Student: Which surface does this antibody Fv cover? Its target is an Enterobacterales protein of the glycerol dehydratase reactivase beta/small subunit family.

Target: MQNLGIPKPPAVHLFYDEKIVSNDIIFQICMGLEEQGVPCQTSLQNTGESALQLGQRAARSSALRVGLGVSALGEAVLTHAQLPIDQALRSCAPESSLRKLRNIGANAGQLVKVIPFSEAT

Starting design: VH: QVQLVQSGAEVKKPGSSVKVSCKASGGSFSDDIIHWVRQAPGQGLEYLGYIIPIIGFKNYNEKFKGRVTITADKSTSTAYMELSSLRSEDTAVYYCARDKLSSSDRGMAYWGQGTMVTVSS VL: DVVMTQSPLSLPVTLGQPASISCRSSQSLVDYRGNSKLYWFQQRPGQSPRRLIYKASNRASGVPDRFSGSGSGTDFTLKISRVEAEDVGVYYCMQDDELRPTFGQGTKLEIK

Predicted starting complex, target first:
Amino acid sequence: MQNLGIPKPPAVHLFYDEKIVSNDIIFQICMGLEEQGVPCQTSLQNTGESALQLGQRAARSSALRVGLGVSALGEAVLTHAQLPIDQALRSCAPESSLRKLRNIGANAGQLVKVIPFSEAT
Amino acid sequence: QVQLVQSGAEVKKPGSSVKVSCKASGGSFSDDIIHWVRQAPGQGLEYLGYIIPIIGFKNYNEKFKGRVTITADKSTSTAYMELSSLRSEDTAVYYCARDKLSSSDRGMAYWGQGTMVTVSS
Amino acid sequence: DVVMTQSPLSLPVTLGQPASISCRSSQSLVDYRGNSKLYWFQQRPGQSPRRLIYKASNRASGVPDRFSGSGSGTDFTLKISRVEAEDVGVYYCMQDDELRPTFGQGTKLEIK
Repeated sequence: MQNLGIPKPPAVHLFYDEKIVSNDIIFQICMGLEEQGVPCQTSLQNTGESALQLGQRAARSSALRVGLGVSALGEAVLTHAQLPIDQALRSCAPESSLRKLRNIGANAGQLVKVIPFSEAT
Repeated sequence: QVQLVQSGAEVKKPGSSVKVSCKASGGSFSDDIIHWVRQAPGQGLEYLGYIIPIIGFKNYNEKFKGRVTITADKSTSTAYMELSSLRSEDTAVYYCARDKLSSSDRGMAYWGQGTMVTVSS
Repeated sequence: DVVMTQSPLSLPVTLGQPASISCRSSQSLVDYRGNSKLYWFQQRPGQSPRRLIYKASNRASGVPDRFSGSGSGTDFTLKISRVEAEDVGVYYCMQDDELRPTFGQGTKLEIK
């Protein structure tokens, strides 16, 4: 028996569509998570799924049980693995402001920490 | 049959706190979202917040952040709402309402009987 | 927060006549699947609210078919085809976007 290696830290997973309109969306969401001190692992997807479907798969793949999905048009969804597959906790419509996108990332971190969501001002 | 049974009426002094209970029967608490809503005499419905007991996540109406605390005990299938720093404006009937996580037709399907909280000096 | 505006706030109706209640939201309530996250409740005097309509147009179990909901996006209507004495009470619309429900002000239905 060789390796008792340090496990990779648990992270919120963010699945996003390969055809995303702007990678700035992913950057802003990740910055919101960073402000909460919660790791984020992004994964490019080529499935054409909705933001909700991506978010649910992301949540189920996350050891933290929290996932974000971002569709090609920039719609973002936050959910949890124990919620029904058709349930989002937060979403951003396409063309949402950078402030709102950053806030949904912060909400993902708040969900992990089991504290109430902040709101975009 | 799904029923929500709330604790009895309370009379409180300004500046004190009140804690209202809501016991779910006829089903599993682990599949629930429990909402809290209040109604001042002769007035409309006002949303306070919710808890998702299976994940322990809670969120509050921004108007009440800092004064409201929502908790749940899965072993007794009971949710609680505590409102602190009471004022006369907090005189109201407090309701719990229930949705099932597995249901696609959410929207506060089931309501408790209400708990009258009177705040007077 | 999403603001829900009802009209009228008071609705006197003759028994057997139709009634109509309007609800408007400050933003679209349409979700990914095209459903509007709009709900209607009835509160009879002295009772808890009772859900009548979910997702704008679906009648809840046990609700008489004289109640119907319509509308999409931002404008919604609850109709009662023939008002009965038991329909007296206050009617509320509610939106439930992102588990942040907000209610309309209520419409008091009375028999005149």

Tutor: Mainly the loops and short strands from target His80 to Ser91 and the stretch from Leu111 to Glu119, plus a patch around Leu52. Numbering is sequential along each chain, with no antibody scheme. All structures and binding changes here are computed, not measured.

Student: Heavy-chain Asn59 hydrogen-bonds to the target's Phe117 backbone, and light-chain Arg33 forms a salt bridge with target Asp86. What about Asn59Trp with Arg33Lys?

Tutor: The predicted effect is negative, so the start remains the baseline. No reliable pose emerges, and neither swap can be singled out.

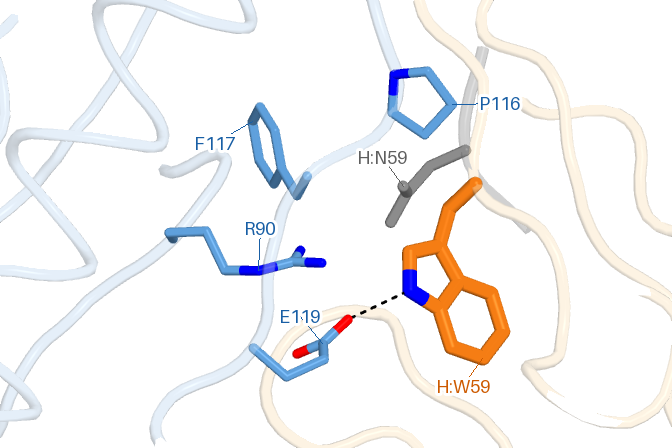
Heavy-chain Asn59Trp near target Arg90 and Phe117, with the old side chain gray, the new one orange and target residues blue. Here and below, any dashes link polar atoms that lie close in one sampled model; the text follows the consensus of the predictions, so the two can differ.

Student: Light-chain Glu98, in CDR-L3, hydrogen-bonds to target Arg90 and Ser91. What does Glu98Asp do?

Tutor: Predicted affinity increases, making this the baseline. Aspartate keeps the Ser91 bonds and still rests against Arg90, though its backbone bond there goes. The shorter acid may fit this strand more comfortably.

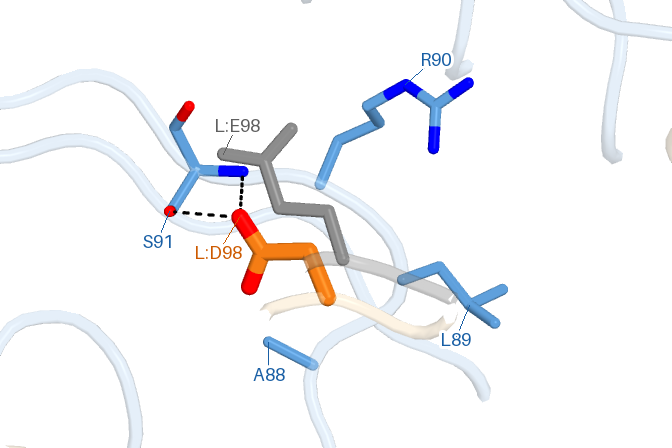
Light-chain Glu98Asp beside target Arg90 and Ser91.

Student: Light-chain Arg100 pairs with target Glu119 but lies against the similarly charged Arg90. How does Arg100Leu fare?

Tutor: It is predicted to be very damaging. Leucine only grazes Glu119, so the salt bridge probably outweighs any repulsion.

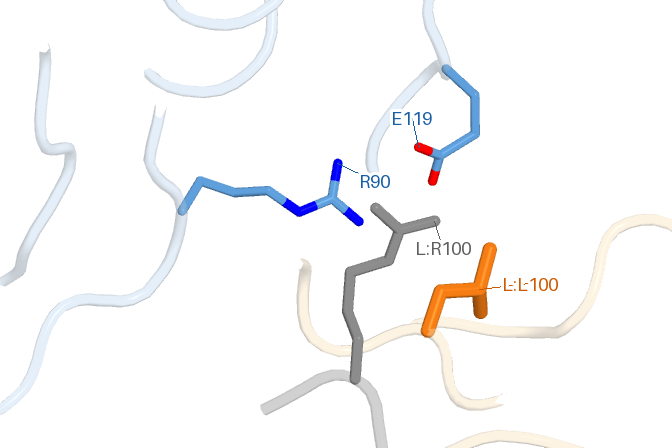
Light-chain Arg100Leu near target Arg90 and Glu119.

Student: And replacing that same Glu119 partner through Arg100Tyr?

Tutor: This candidate is expected to be a weaker binder. Tyrosine finds no lasting contact, and the pose shifts: heavy-chain Asn59 loses target Phe117, while light-chain Asp98 approaches the negative Glu119. Again, the missing positive charge may be responsible.

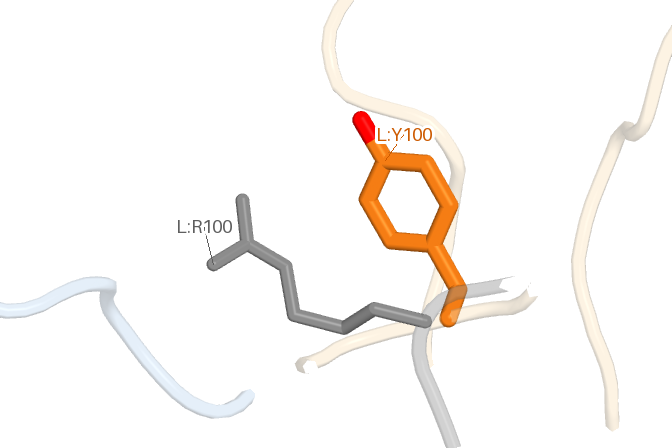
Light-chain Arg100Tyr, with the old binder laid onto the new pose.

Student: Heavy-chain Phe57 sits against target Leu111 and Phe117, while light-chain Leu99 brushes target Gln87 and Leu89. What about Phe57Trp plus Leu99Arg?

Tutor: They are predicted to destabilize the complex greatly. With no dependable pose, contacts cannot explain why.

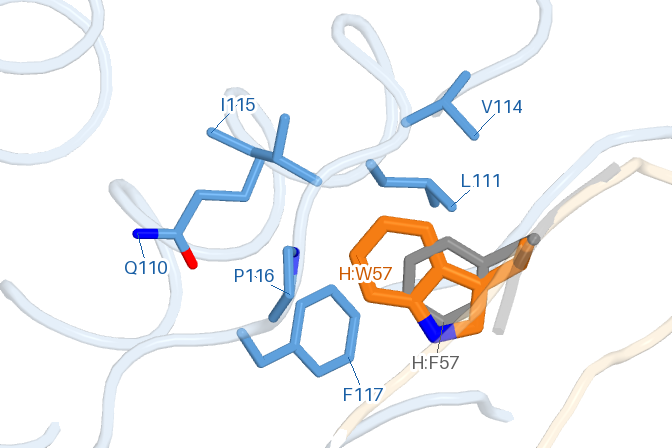
Heavy-chain Phe57Trp near target Leu111, Pro116 and Phe117.

Student: Heavy-chain Ile54, in CDR-H2, scarcely reaches target Gln82. What follows from Ile54Leu?

Tutor: The swap is predicted to be advantageous and joins the baseline. Leucine settles against Gln82, perhaps because it branches farther from the backbone.

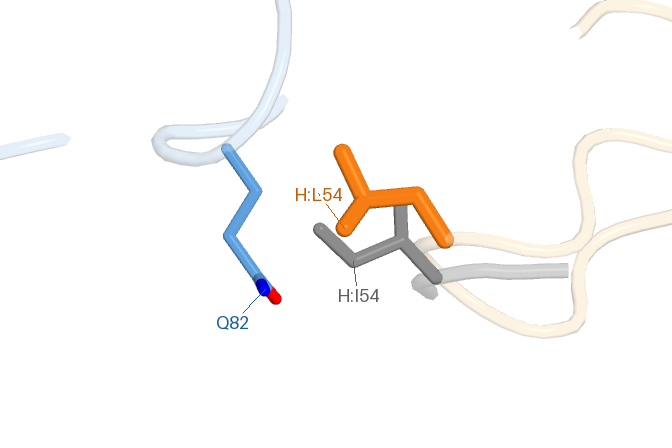
Heavy-chain Ile54Leu beside target Gln82.

Student: Heavy-chain Arg106 now pairs with target Asp86 and hydrogen-bonds to Gln87. Light-chain Tyr32 covers target Ser50 and Leu52. How about Arg106Tyr with Tyr32His?

Tutor: Predicted affinity decreases. Both replacements make only glancing contact, and heavy-chain Ile52 loses target Leu83. Either the lost bonds or the looser packing could account for it.

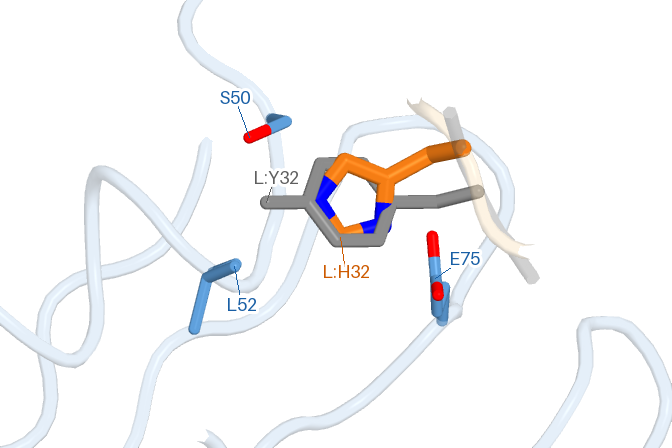
Light-chain Tyr32His near target Ser50, Leu52 and Glu75.

Student: Heavy-chain Tyr50 lightly touches target Leu89 and Phe117. What does Tyr50Trp bring?

Tutor: A negative predicted effect. Tryptophan presses against Phe117 and heavy-chain Phe57 gains target Val114 and Ile115, but light-chain Tyr32 loses target Ser50. Those contacts offer no clear explanation.

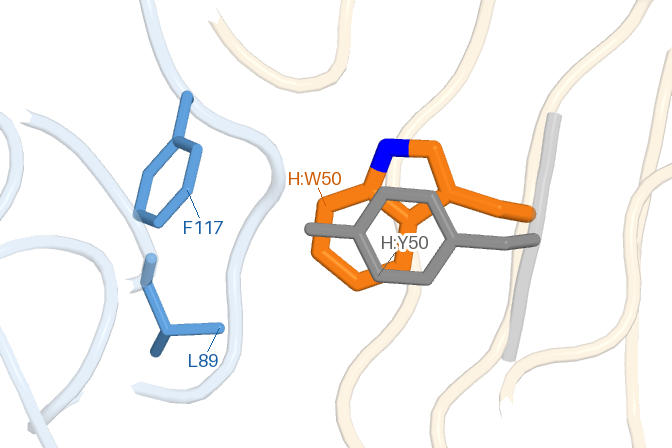
Heavy-chain Tyr50Trp near target Leu89 and Phe117.

Student: Heavy-chain Lys100 has no consistent target contact, while light-chain Arg100 pairs with target Glu119. What about heavy-chain Lys100Leu with light-chain Arg100Lys?

Tutor: The predicted effect is positive, and both enter the baseline. Leucine also lacks a steady partner. Lysine keeps the salt bridge and stays near target Arg90 without pressing against it. That may ease crowding, but either swap could supply the gain.

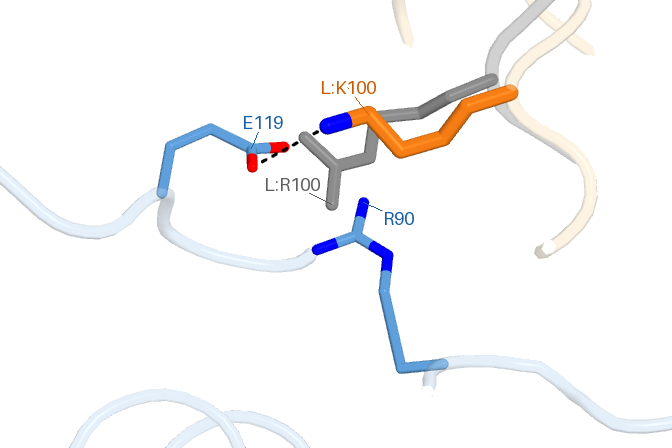
Light-chain Arg100Lys near target Arg90 and Glu119.

Student: Light-chain Arg33 now only skims target Asp86. How does Arg33Trp do?

Tutor: It is predicted to be damaging. Tryptophan just brushes target Leu52 and Asp86, and a positive charge near that acid may be missed.

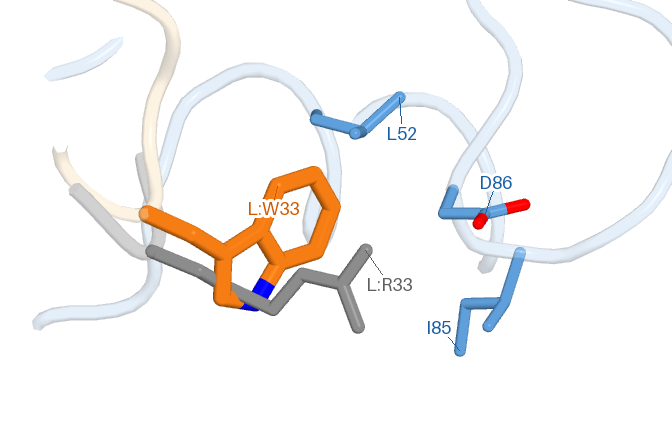
Light-chain Arg33Trp near target Leu52, Ile85 and Asp86.

Student: Heavy-chain Arg106 holds target Asp86 and Gln87, and light-chain Tyr32 now spans target Ser50, Leu52 and Gln53. What of Arg106Asn with Tyr32Leu?

Tutor: A weaker binder is expected. Asparagine makes no lasting contact, and leucine keeps Ser50 and Leu52 but misses Gln53. Both may be too short, though their effects cannot be separated.

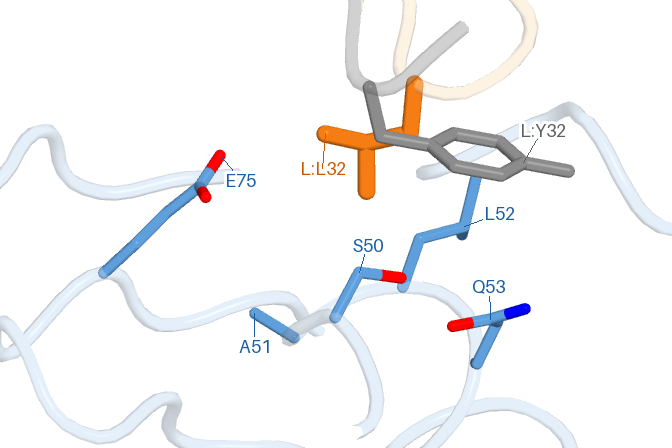
Light-chain Tyr32Leu near target Ser50, Leu52 and Gln53.

Student: Heavy-chain Leu101, in CDR-H3, rests on target Pro84 and Gln87. Light-chain Leu99 grazes target Gln87, Ala88 and Leu89. What about Leu101Met with Leu99Arg?

Tutor: Predicted affinity decreases sharply, and the pose is uncertain. Leu99Arg is suspect because both candidates carrying it fare badly, but neither isolates it.

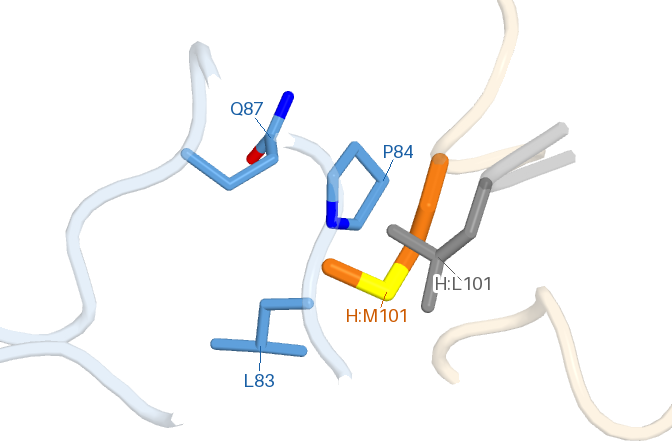
Heavy-chain Leu101Met near target Leu83, Pro84 and Gln87.

Student: Light-chain Asp98 lies against target Arg90 and hydrogen-bonds to Ser91. What does Asp98Glu do in this baseline?

Tutor: The reversal is predicted to destabilize the complex severely. Glutamate still touches Arg90 but loses the Ser91 bonds, and packing on target Leu83 and Ser50 disappears elsewhere. With charge unchanged, length seems decisive.

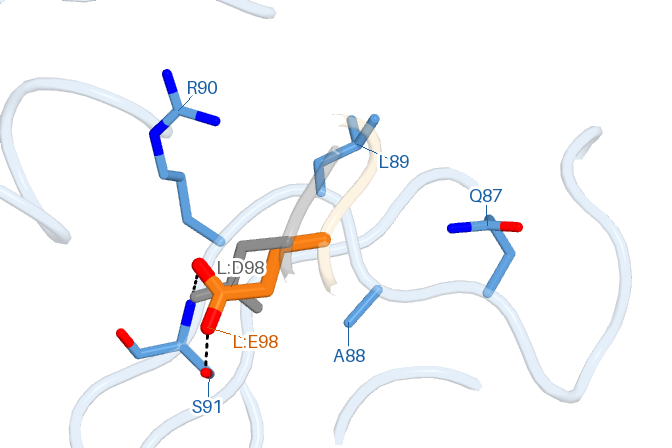
Light-chain Asp98Glu beside target Arg90 and Ser91.

Student: Heavy-chain Asn59 still touches target Phe117 and bonds to its backbone. What about Asn59Phe?

Tutor: The predicted effect is strongly negative. The ring loses Phe117 and hardly reaches target Arg90, while light-chain Tyr32 loses target Gln53. The likely cost is the hydrogen bond, which this side chain cannot make.

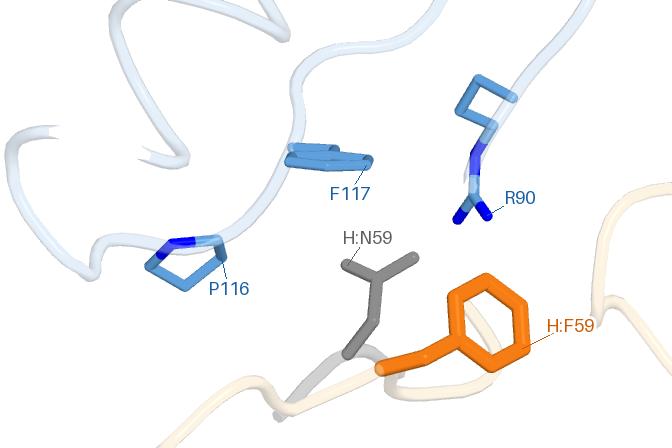
Heavy-chain Asn59Phe near target Arg90, Pro116 and Phe117.

Student: Light-chain Leu99 sits loosely by target Gln87, Ala88 and Leu89. How does Leu99Tyr compare?

Tutor: Predicted affinity decreases. Yet tyrosine lies snugly along those residues, and the light-chain Asp96 backbone gains a hydrogen bond to Gln87, so the contacts leave this unexplained.

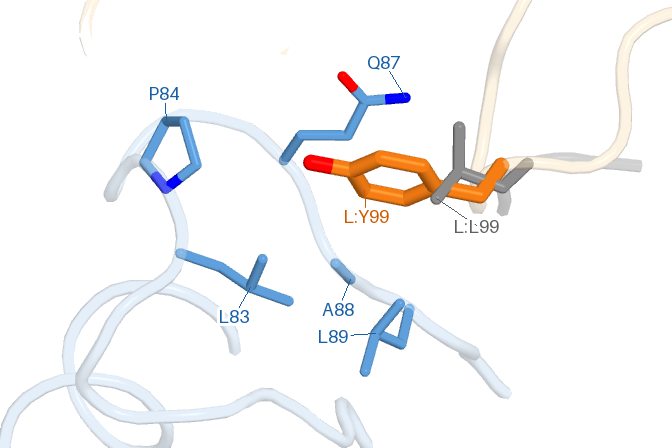
Light-chain Leu99Tyr beside target Gln87, Ala88 and Leu89.

Student: And heavy-chain Asn59Asp, at the bond to the target's Phe117 backbone?

Tutor: It is predicted to be tolerated, with essentially no change, so the baseline keeps asparagine. Aspartate preserves the bond and adds a salt bridge to target Arg90, possibly offset by repulsion from target Glu119.

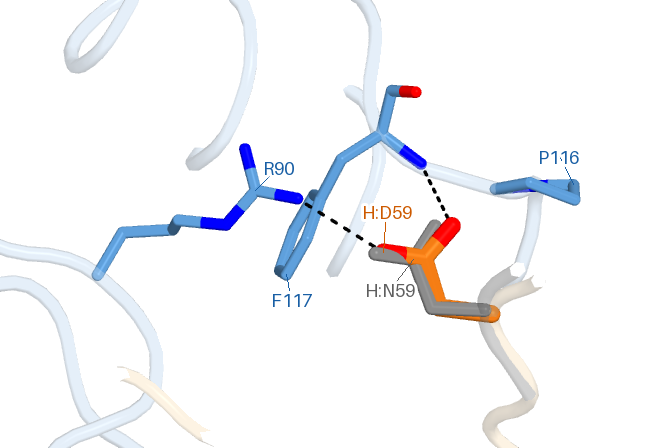
Heavy-chain Asn59Asp near target Arg90, Pro116 and Phe117.

Student: With heavy-chain Arg106 bonded to target Asp86 and Gln87, and light-chain Leu99 skimming Gln87 to Leu89, what about Arg106His plus Leu99Val?

Tutor: This is expected to be a much weaker binder. No trustworthy pose results. Losing arginine's charge and reach is a plausible cause, but valine may contribute.

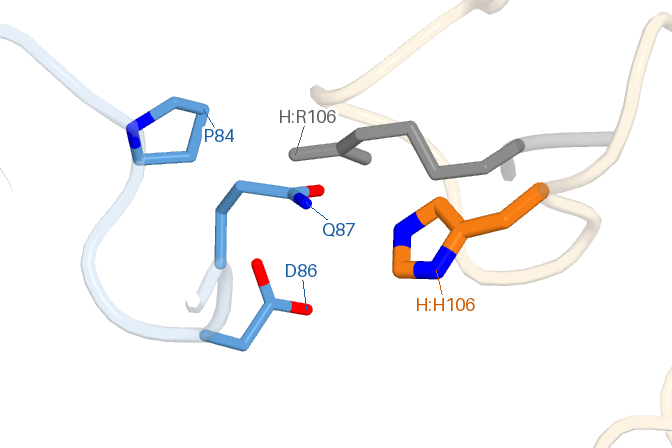
Heavy-chain Arg106His near target Pro84, Asp86 and Gln87.

Student: Which design comes out best overall?

Tutor: The one carrying heavy-chain Ile54Leu and Lys100Leu with light-chain Glu98Asp and Arg100Lys. Its interface is confidently modelled, and its predicted binding is far stronger than the start's.

Final design: VH: QVQLVQSGAEVKKPGSSVKVSCKASGGSFSDDIIHWVRQAPGQGLEYLGYIIPLIGFKNYNEKFKGRVTITADKSTSTAYMELSSLRSEDTAVYYCARDLLSSSDRGMAYWGQGTMVTVSS VL: DVVMTQSPLSLPVTLGQPASISCRSSQSLVDYRGNSKLYWFQQRPGQSPRRLIYKASNRASGVPDRFSGSGSGTDFTLKISRVEAEDVGVYYCMQDDDLKPTFGQGTKLEIK

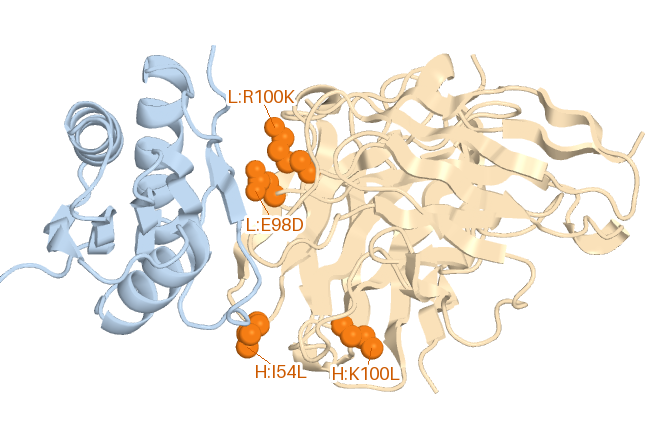
The final complex, with the target pale blue, the binder pale orange and side chains that differ from the start as orange spheres.

Student: So what does this target want from a binder?

Tutor: The predictions favor hydrophobic heavy-chain packing: Ile52, Leu54, Ile55 and Leu101 along target His80 to Pro84, and Phe57 against target Leu111 and Phe117. Light-chain Tyr32 adds an aromatic ring over target Leu52.

They also favor well-sized polar groups. The light chain needs a short acid at 98 for target Ser91 and a positive charge at 100 for target Glu119. The heavy chain needs asparagine or aspartate at 59 for the target's Phe117 backbone, and probably arginine at 106 for Asp86 and Gln87, though that evidence comes from paired swaps.

They argue against bulky rings at heavy-chain 59, uncharged replacements at light-chain 100, and enlarging heavy-chain 50 or light-chain 33 or 99, even where that adds contact.